This site on a Streptomyces VOC family protein posed a problem of mixed chemistry: exposed leucines lay among acidic and basic side chains, so an antibody had to cover nonpolar surface while accommodating both charges. All structures were computed, and each outcome reflects a modelled interface rather than a measurement.

Target: MTILKTYARLWTDDLDHALPLLEQLTGEQPHLRLAFEKVGLAAIGDFLVIAGPAEERAKYGHASATVVVEDLDALQATLVAAEATITTPVTDGPTGRFLYARHADGAGVEYVEWNRQLVGRLIRA

Starting antibody Fv: VH: EVQLQQSGPELVKPGASVKISCKASGYNFLASSMNWMKQSPEKSLEWIGEIIPAIEIVTDNQKFKAKATLTVDKSSSTAYMQLKSLTSEDSAVYYCARSRLEYWGQGTSVTVSS VL: DIVLTQSPASLAVSLGQRATISCRASESLELRPGARFQWYQQKPGQPPKVLIYATSNLASGVPARFSGSGSGTDFSLNIHPVEEDDIAMYFCQQENETTNTFGGGTKLEIK

Predicted structure:
């Protein structure tokens, strides 16, 4: 269940509008950028930018962070033992498997287990 | 239900190229990755590589880097593997398989003969 | 690359008895971040089917008479009781962040 990376989520109407400032602040280019369902996603530095029409991006507003973990099943067991609620069960996504949880204190978080080659390429490169 | 439908058998001459397709249905193609395996006539299995369709990142087994090219067509939910410069040692059954190798295509037989 | 060596290459077992298939990795999988170990069954004319993932977890729809265990370099698949439907080839497999390798296979027969 090792945490590999933590992203702060940001919401915007357009990735191209939001990215220039983040590129300046982080000194980096996005290491991931994709369209998925009805939103655009970009990972840059420690930010995950979620872009789209207000209605579409609002579906992602219940979680403030995206946390990449090595073992999602072990992490889910830890969350349940700590009385967190699993609000979205383990689901396949574009970079790996994910779930959403609400911690006992009310915090909403997406937990993601990336495909192994992405970890090797982007975390342990 | 998840299905991976591969293209049919190929009989080809040495030096030729072949392109094998793997059409996915029953799941969101962009919410998974696709692996390719070679199974030689004596049943040994080798991993060729993996492609993540949503971002089109490919990770290859070094042994196959010059032999195989992995691509996808997102609009048709189809993964492709092109094998080039074929020799008799490339004669095998080739499989596509989703993400964690939990769903496999039916296999595509490639026979290289002079 | 991590080489997986399966033993035995062929195994004949009476119905109702225990079959044990071993797989040895050339280096400890505990030393490779994110490494996972699996077992597959392949019947003639069919693609491989996953039986066990992450060492000991049964895949969906797999009977409880299959079990997996191991750590480090040594892994085992157990089938007890063996049934006629279990006649097949069995493969071990490991995946890590850079490589994916299979064992050479074990043919299970009923004697």
């Amino acid at each position: 269940m090792t945490i590999l990376k933590t992203y702060a989520r940001l919401w915007t109407d357009d990735l191209d509008h939001a990215l220039p400032l983040l590129e300046q602040l982080t000194g980096e280019q996005p290491h991931l950028r994709l369209a998925f369902e009805k939103v655009g996603l970009a990972a840059i530095g420690d930010f995950l930018v979620i872009a789209g029409p207000a209605e579409e991006r609002a579906k992602y507003g219940h979680a403030s962070a995206t946390v990449v973990v090595e073992d999602l099943d072990a992490l889910q067991a830890t969350l349940v033992a700590a009385e967190a609620t699993i609000t979205t069960p383990v689901t396949d996504g574009p970079t790996g498997r994910f779930l959403y949880a609400r911690h006992a204190d009310g915090a909403g978080v997406e937990y993601v287990e990336w495909n192994r080659q992405l970890v090797g390429r982007l975390i342990r490169a | 239900e998840v299905q991976l439908q591969q293209s049919g058998p190929e009989l080809v001459k040495p030096g030729a190229s072949v392109k094998i397709s793997c059409k996915a249905s029953g799941y969101n193609f962009l919410a998974s990755s696709m692996n390719w395996m070679k199974q030689s006539p004596e049943k040994s299995l080798e991993w060729i590589g993996e492609i993540i369709p949503a971002i089109e990142i490919v990770t290859d087994n070094q042994k196959f880097k010059a032999k195989a090219t992995l691509t996808v067509d997102k609009s048709s939910s189809t993964a492709y593997m092109q094998l080039k410069s074929l020799t008799s040692e490339d004669s095998a059954v080739y499989y596509c398989a989703r993400s964690r190798l939990e769903y496999w295509g039916q296999g595509t037989s490639v026979t290289v003969s002079s | 690359d991590i080489v997986l060596t399966q033993s035995p290459a062929s195994l004949a077992v009476s119905l109702g008895q225990r079959a044990t298939i071993s797989c040895r990795a050339s280096e400890s999988l505990e030393l490779r971040p994110g490494a996972r170990f699996q077992w597959y069954q392949q019947k003639p004319g069919q693609p491989p089917k996953v039986l066990i993932y992450a060492t000991s977890n049964l895949a969906s729809g797999v009977p409880a008479r299959f079990s997996g265990s191991g750590s480090g370099t040594d892994f085992s698949l157990n089938i007890h009781p063996v049934e006629e439907d279990d006649i097949a080839m069995y493969f071990c497999q490991q995946e890590n962040e850079t490589t994916n390798t299979f064992g050479g296979g074990t043919k299970l027969e009923i004697k």

Numbering runs sequentially along each chain. Antibody residues are labelled heavy or light; all others belong to the target.

## Design 1: heavy A54G

Heavy A54G, placed in the starting antibody, was predicted to be unfavorable to binding. In CDR-H2, the alanine had rested against P94, whereas glycine only grazed L34. Losing the methyl group probably removed useful packing and may have loosened the loop.

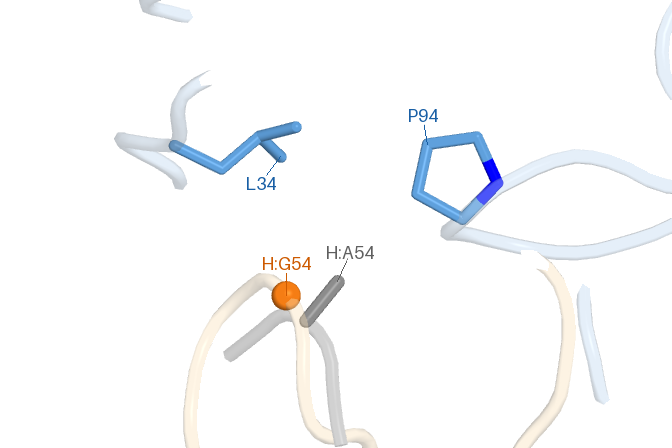
Heavy A54G near target L34 and P94, with the old side chain gray, the new one orange and target residues blue. Here and below, any dashes link polar atoms that lie close in one sampled model; some don't hold up in repeat predictions, and the text doesn't count them.

## Design 2: heavy T59N

Under heavy T59N, the modelled interaction was essentially unaffected. Both small polar side chains lay against Q117, so this CDR-H2 position seemed to accept either. The starting antibody remained the current lead.

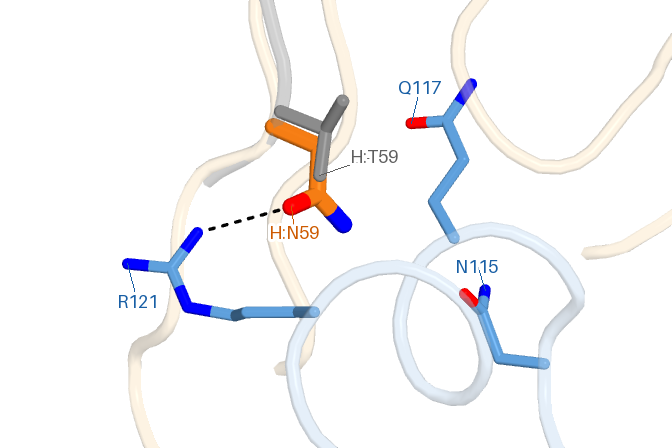
Heavy T59N with target N115, Q117 and R121.

## Design 3: heavy A31N

Following heavy A31N, the antibody was expected to bind more tightly, and it became the current lead. This CDR-H1 residue touched D92 and G93 before and after. Asparagine may have fitted that polar surface more fully, though no new contact explained the gain.

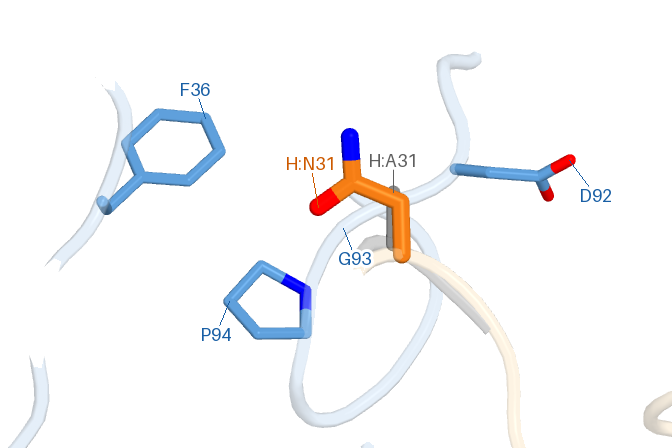
Heavy A31N with target F36, D92, G93 and P94.

## Design 4: heavy T59N

Placed in the new lead, heavy T59N appeared inconsequential for predicted binding. Contact with Q117 persisted. Heavy R100 was no longer near the like-charged R116, but this brought no evident benefit, and threonine stayed.

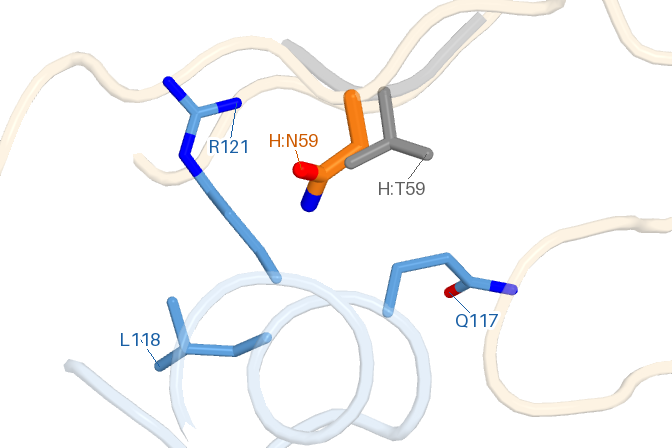
Heavy T59N with target Q117, L118 and R121.

## Design 5: light E97T

With light E97T, the computed interaction was about the same, and the current lead stood. The CDR-L3 glutamate had formed a salt bridge with R124 but sat near acidic E70. Threonine gave up both while lying against R116, V119 and G120; backbone hydrogen bonds elsewhere, to Q117 and R121, also disappeared. Attraction and repulsion may have roughly cancelled, making the charge dispensable.

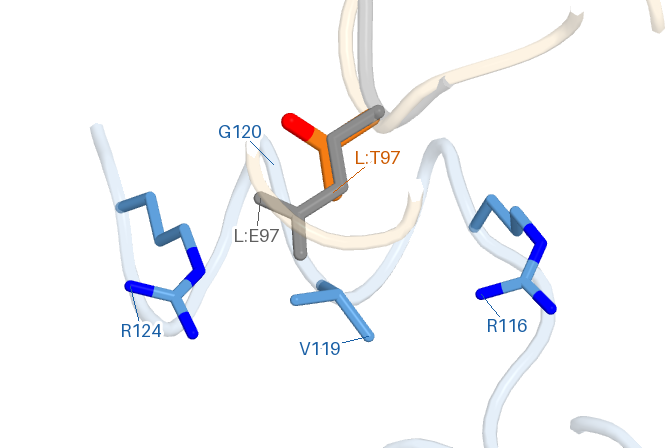
Light E97T with target R116, V119, G120 and R124.

## Design 6: heavy R98S, light G34D/E95W/N96T

After heavy R98S and light G34D/E95W/N96T, binding was predicted to be weaker than for the current lead. Heavy S98 lost the salt bridge to D92, although heavy R100 took one up. Light W95 still touched R116 but could not pair with its charge. Light D34 brought an acid beside E70 and lost a backbone hydrogen bond to R116, while light T96 lost one to Q117. Any of these could have contributed.

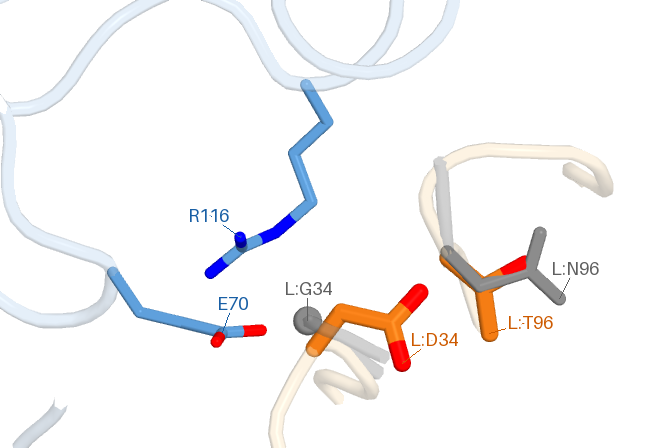
Light G34D/N96T with target E70 and R116.

## Design 7: heavy I55L, light T98K

Together, heavy I55L and light T98K were favorable to modelled binding and entered the current lead. In CDR-H2, isoleucine had contacted L34 and L118; leucine also reached L32. Light residue 98 only skimmed Q117 in either form. A better fit to the leucine patch was the plausible explanation, but neither mutation was tested alone.

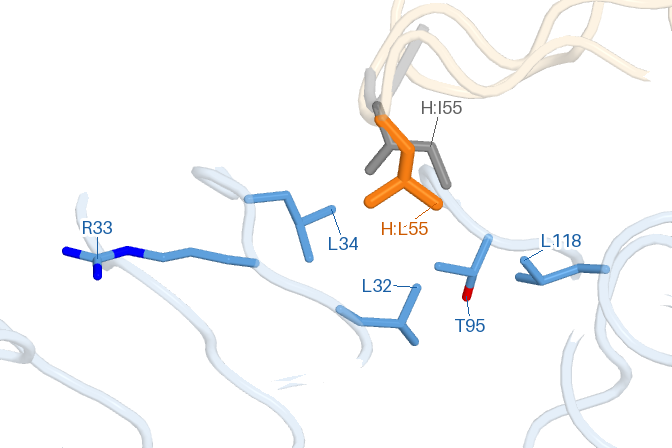
Heavy I55L with target L32, R33, L34, T95 and L118.

## Design 8: heavy N31L, light T99N

Under heavy N31L and light T99N, the predicted interaction was disfavored. Leucine added F36 and P94 to the D92 and G93 contacts, while light N99 lost a faint touch on Q117. A wider footprint did not suffice, perhaps because a nonpolar group beside D92 hindered that acid's hydration. The pair was dropped.

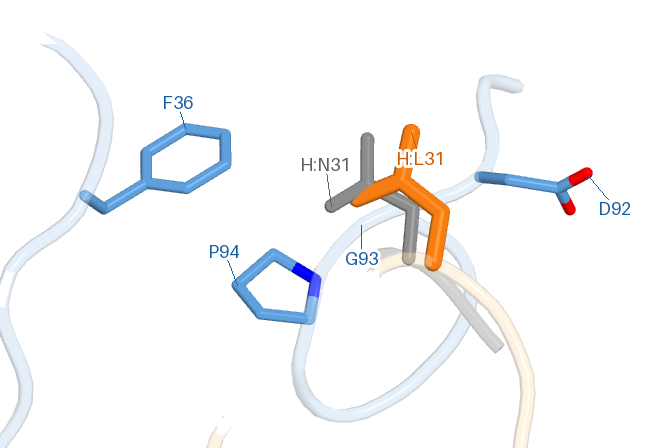
Heavy N31L with target F36, D92, G93 and P94.

## Design 9: heavy E50S, light P33D

Following heavy E50S and light P33D, expected binding was about as tight as the current lead's, which was kept. Serine gave up a CDR-H2 hydrogen bond to N115. In CDR-L1, proline's packing against R124 gave way to glancing contacts with E70 and R124. Light E95 also lost its salt bridge to R116, suggesting that these interactions were not essential.

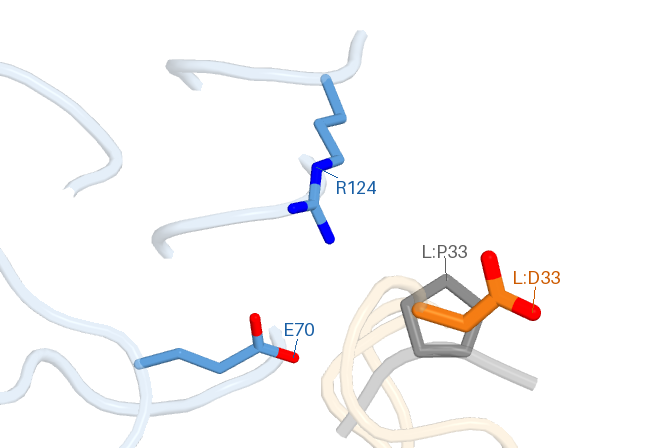
Light P33D with target E70 and R124.

## Design 10: light P33D

Alone, light P33D seemed to make no real difference to predicted binding and was not adopted. Aspartate again merely brushed E70 and R124, which implied that the proline's packing was worth little.

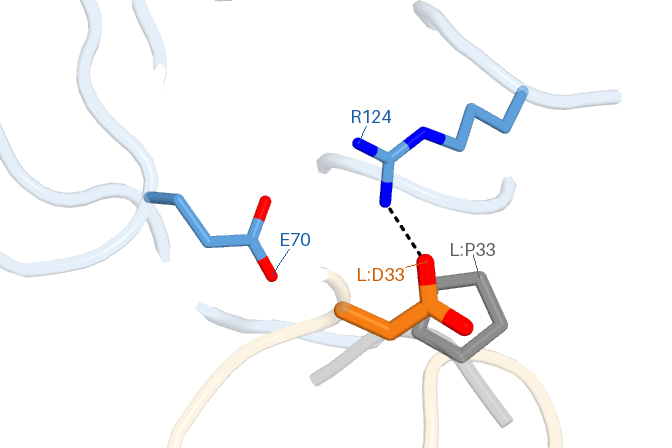
Light P33D on its own, with target E70 and R124.

## Design 11: heavy N31D/S32F/T59V, light P33T

With heavy N31D/S32F/T59V and light P33T, the computed interaction fell below the current lead's. Heavy V59 retained Q117, and light T33 gained contacts, including a hydrogen bond to R124. However, heavy D31 put a negative charge against D92, and bulky heavy F32 now pressed on the same acid. Repulsion or crowding there may have outweighed the gains.

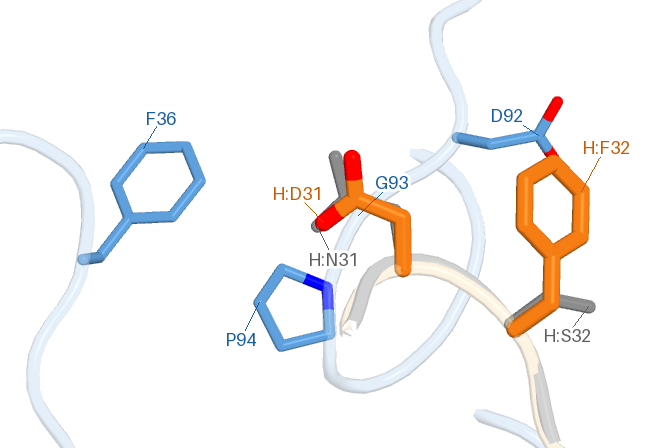
Heavy N31D/S32F with target F36, D92, G93 and P94.

## Design 12: heavy N31L, light P33L

After heavy N31L and light P33L, the antibody was predicted to bind less tightly. Heavy L31 again spread onto F36 and P94, and light L33 added V119 to its R124 contact. New backbone hydrogen bonds to R121 and R124 did not compensate. A second setback with a different partner cast suspicion on heavy L31 without isolating it, and asparagine stayed.

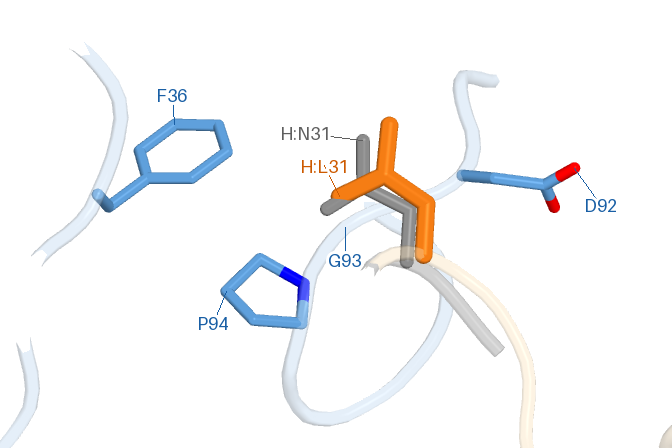
Heavy N31L beside target F36, D92, G93 and P94.

## Design 13: heavy L30G/R100L

In the current lead, heavy L30G/R100L was strongly unfavorable to modelled binding. The CDR-H3 arginine had lain against R97 despite their like charges, and leucine made no lasting contact. Arginines can stack, and this one had reached D92 or E113 in other models, so its loss plausibly mattered. Heavy residue 30 was peripheral before and after, though glycine could have destabilized CDR-H1. Neither was kept.

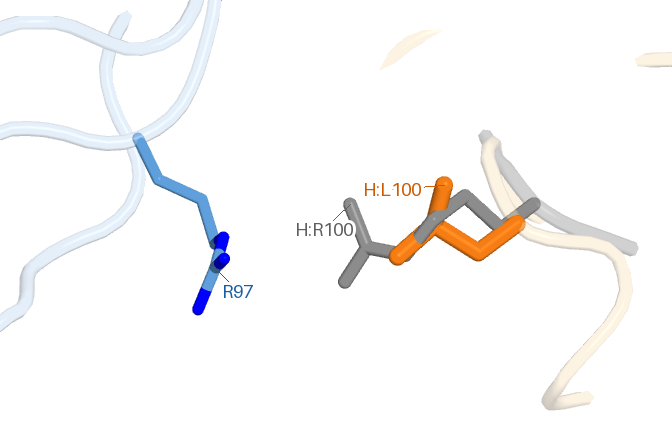
Heavy R100L with target R97.

## Design 14: heavy P53I/E102D, light P33D/E97Y

Under heavy P53I/E102D and light P33D/E97Y, the predicted interaction was favored, and all four mutations joined the current lead. Light Y97 kept glutamate's contacts with R116, V119, G120 and R124, giving up the R124 salt bridge but removing the acid near E70. An aromatic ring can suit both arginines and nonpolar surface, making it the likeliest contributor. Still, the other three residues, which had no stable target contact, may have reshaped their loops.

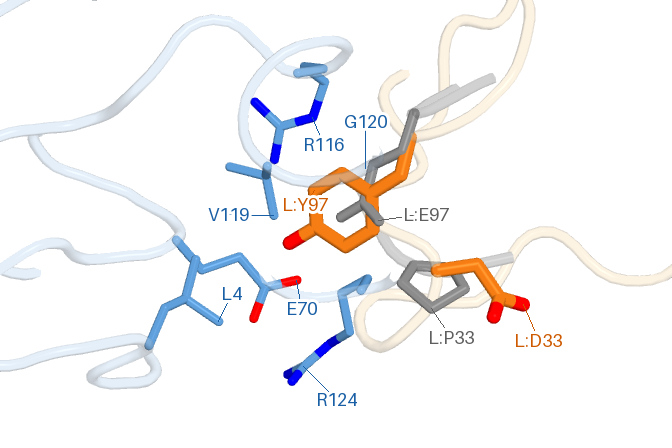
Light E97Y/P33D with target L4, E70, R116, V119, G120 and R124.

## Design 15: heavy N31S/L55M/I57V, light L31W

Following heavy N31S/L55M/I57V and light L31W, expected binding weakened, and the current lead stood. The heavy residues kept their partners: D92 and G93, the leucine patch, and R121, respectively. Light W31 only grazed T2 and E70. The contacts did not explain the decline, although smaller or more flexible side chains may have fitted less snugly.

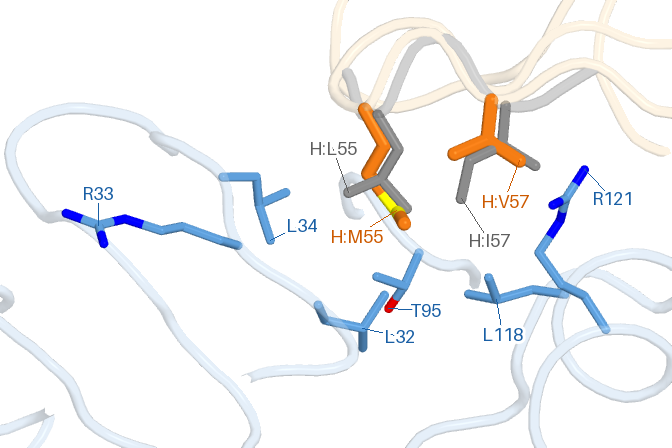
Heavy L55M/I57V with target L32, R33, L34, T95, L118 and R121.

## Design 16: heavy S32V, light G34R/Y53E/Y97P

Heavy S32V with light G34R/Y53E/Y97P appeared unfavorable to predicted binding and was discarded. Light P97 retained V119 and R124 but let go of R116 and G120. Light R34 traded a backbone hydrogen bond to R116 for a salt bridge with D71, while light R36 lost its bridge to E113. Heavy V32 met D92, and framework light E53 stayed clear of the target. The reduced hold on R116 was one possible cause.

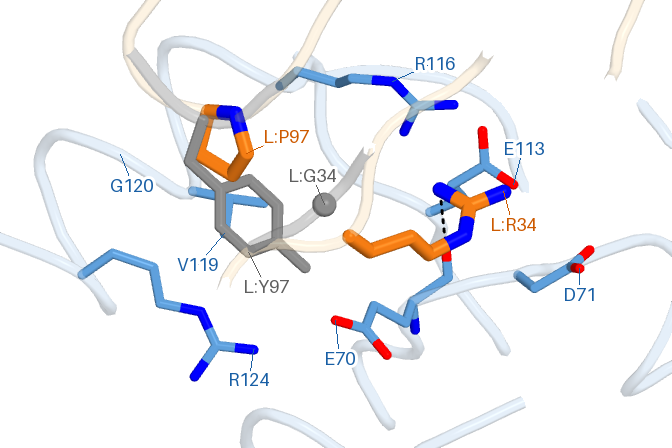
Light Y97P/G34R with target E70, D71, E113, R116, V119, G120 and R124.

## What the target wanted

Design 14 was the overall best, with a confidently modelled interface and a large predicted improvement over the start. It carried heavy A31N/P53I/I55L/E102D and light P33D/E97Y/T98K.

Final antibody Fv: VH: EVQLQQSGPELVKPGASVKISCKASGYNFLNSSMNWMKQSPEKSLEWIGEIIIALEIVTDNQKFKAKATLTVDKSSSTAYMQLKSLTSEDSAVYYCARSRLDYWGQGTSVTVSS VL: DIVLTQSPASLAVSLGQRATISCRASESLELRDGARFQWYQQKPGQPPKVLIYATSNLASGVPARFSGSGSGTDFSLNIHPVEEDDIAMYFCQQENYKTNTFGGGTKLEIK

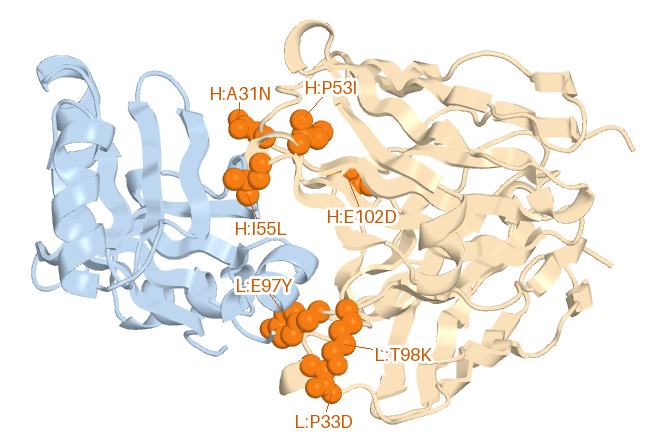
The final complex, with the target pale blue, the antibody pale orange and side chains that differ from the start as orange spheres.

The predictions favored nonpolar CDR-H2 side chains: heavy A54 against P94, and heavy L55 on L32, L34 and L118, supported by heavy I52 and I57. Beside D92 and G93, they favored neutral, polar heavy N31. Of these, only the preferences at heavy 31 and 54 rested on single mutations.

The best model paired heavy R100 with D92 and light R36 with E113, while light Y97 covered the helical stretch from R116 toward R124. Heavy 59 tolerated asparagine, and light 33 aspartate.

The predictions argued against glycine at heavy 54. Less certainly, since these came in combinations, they disfavored replacing heavy R100 or light G34, putting proline at light 97, and placing acidic or hydrophobic side chains against D92. Extra contacts alone were no reliable guide to better predicted binding.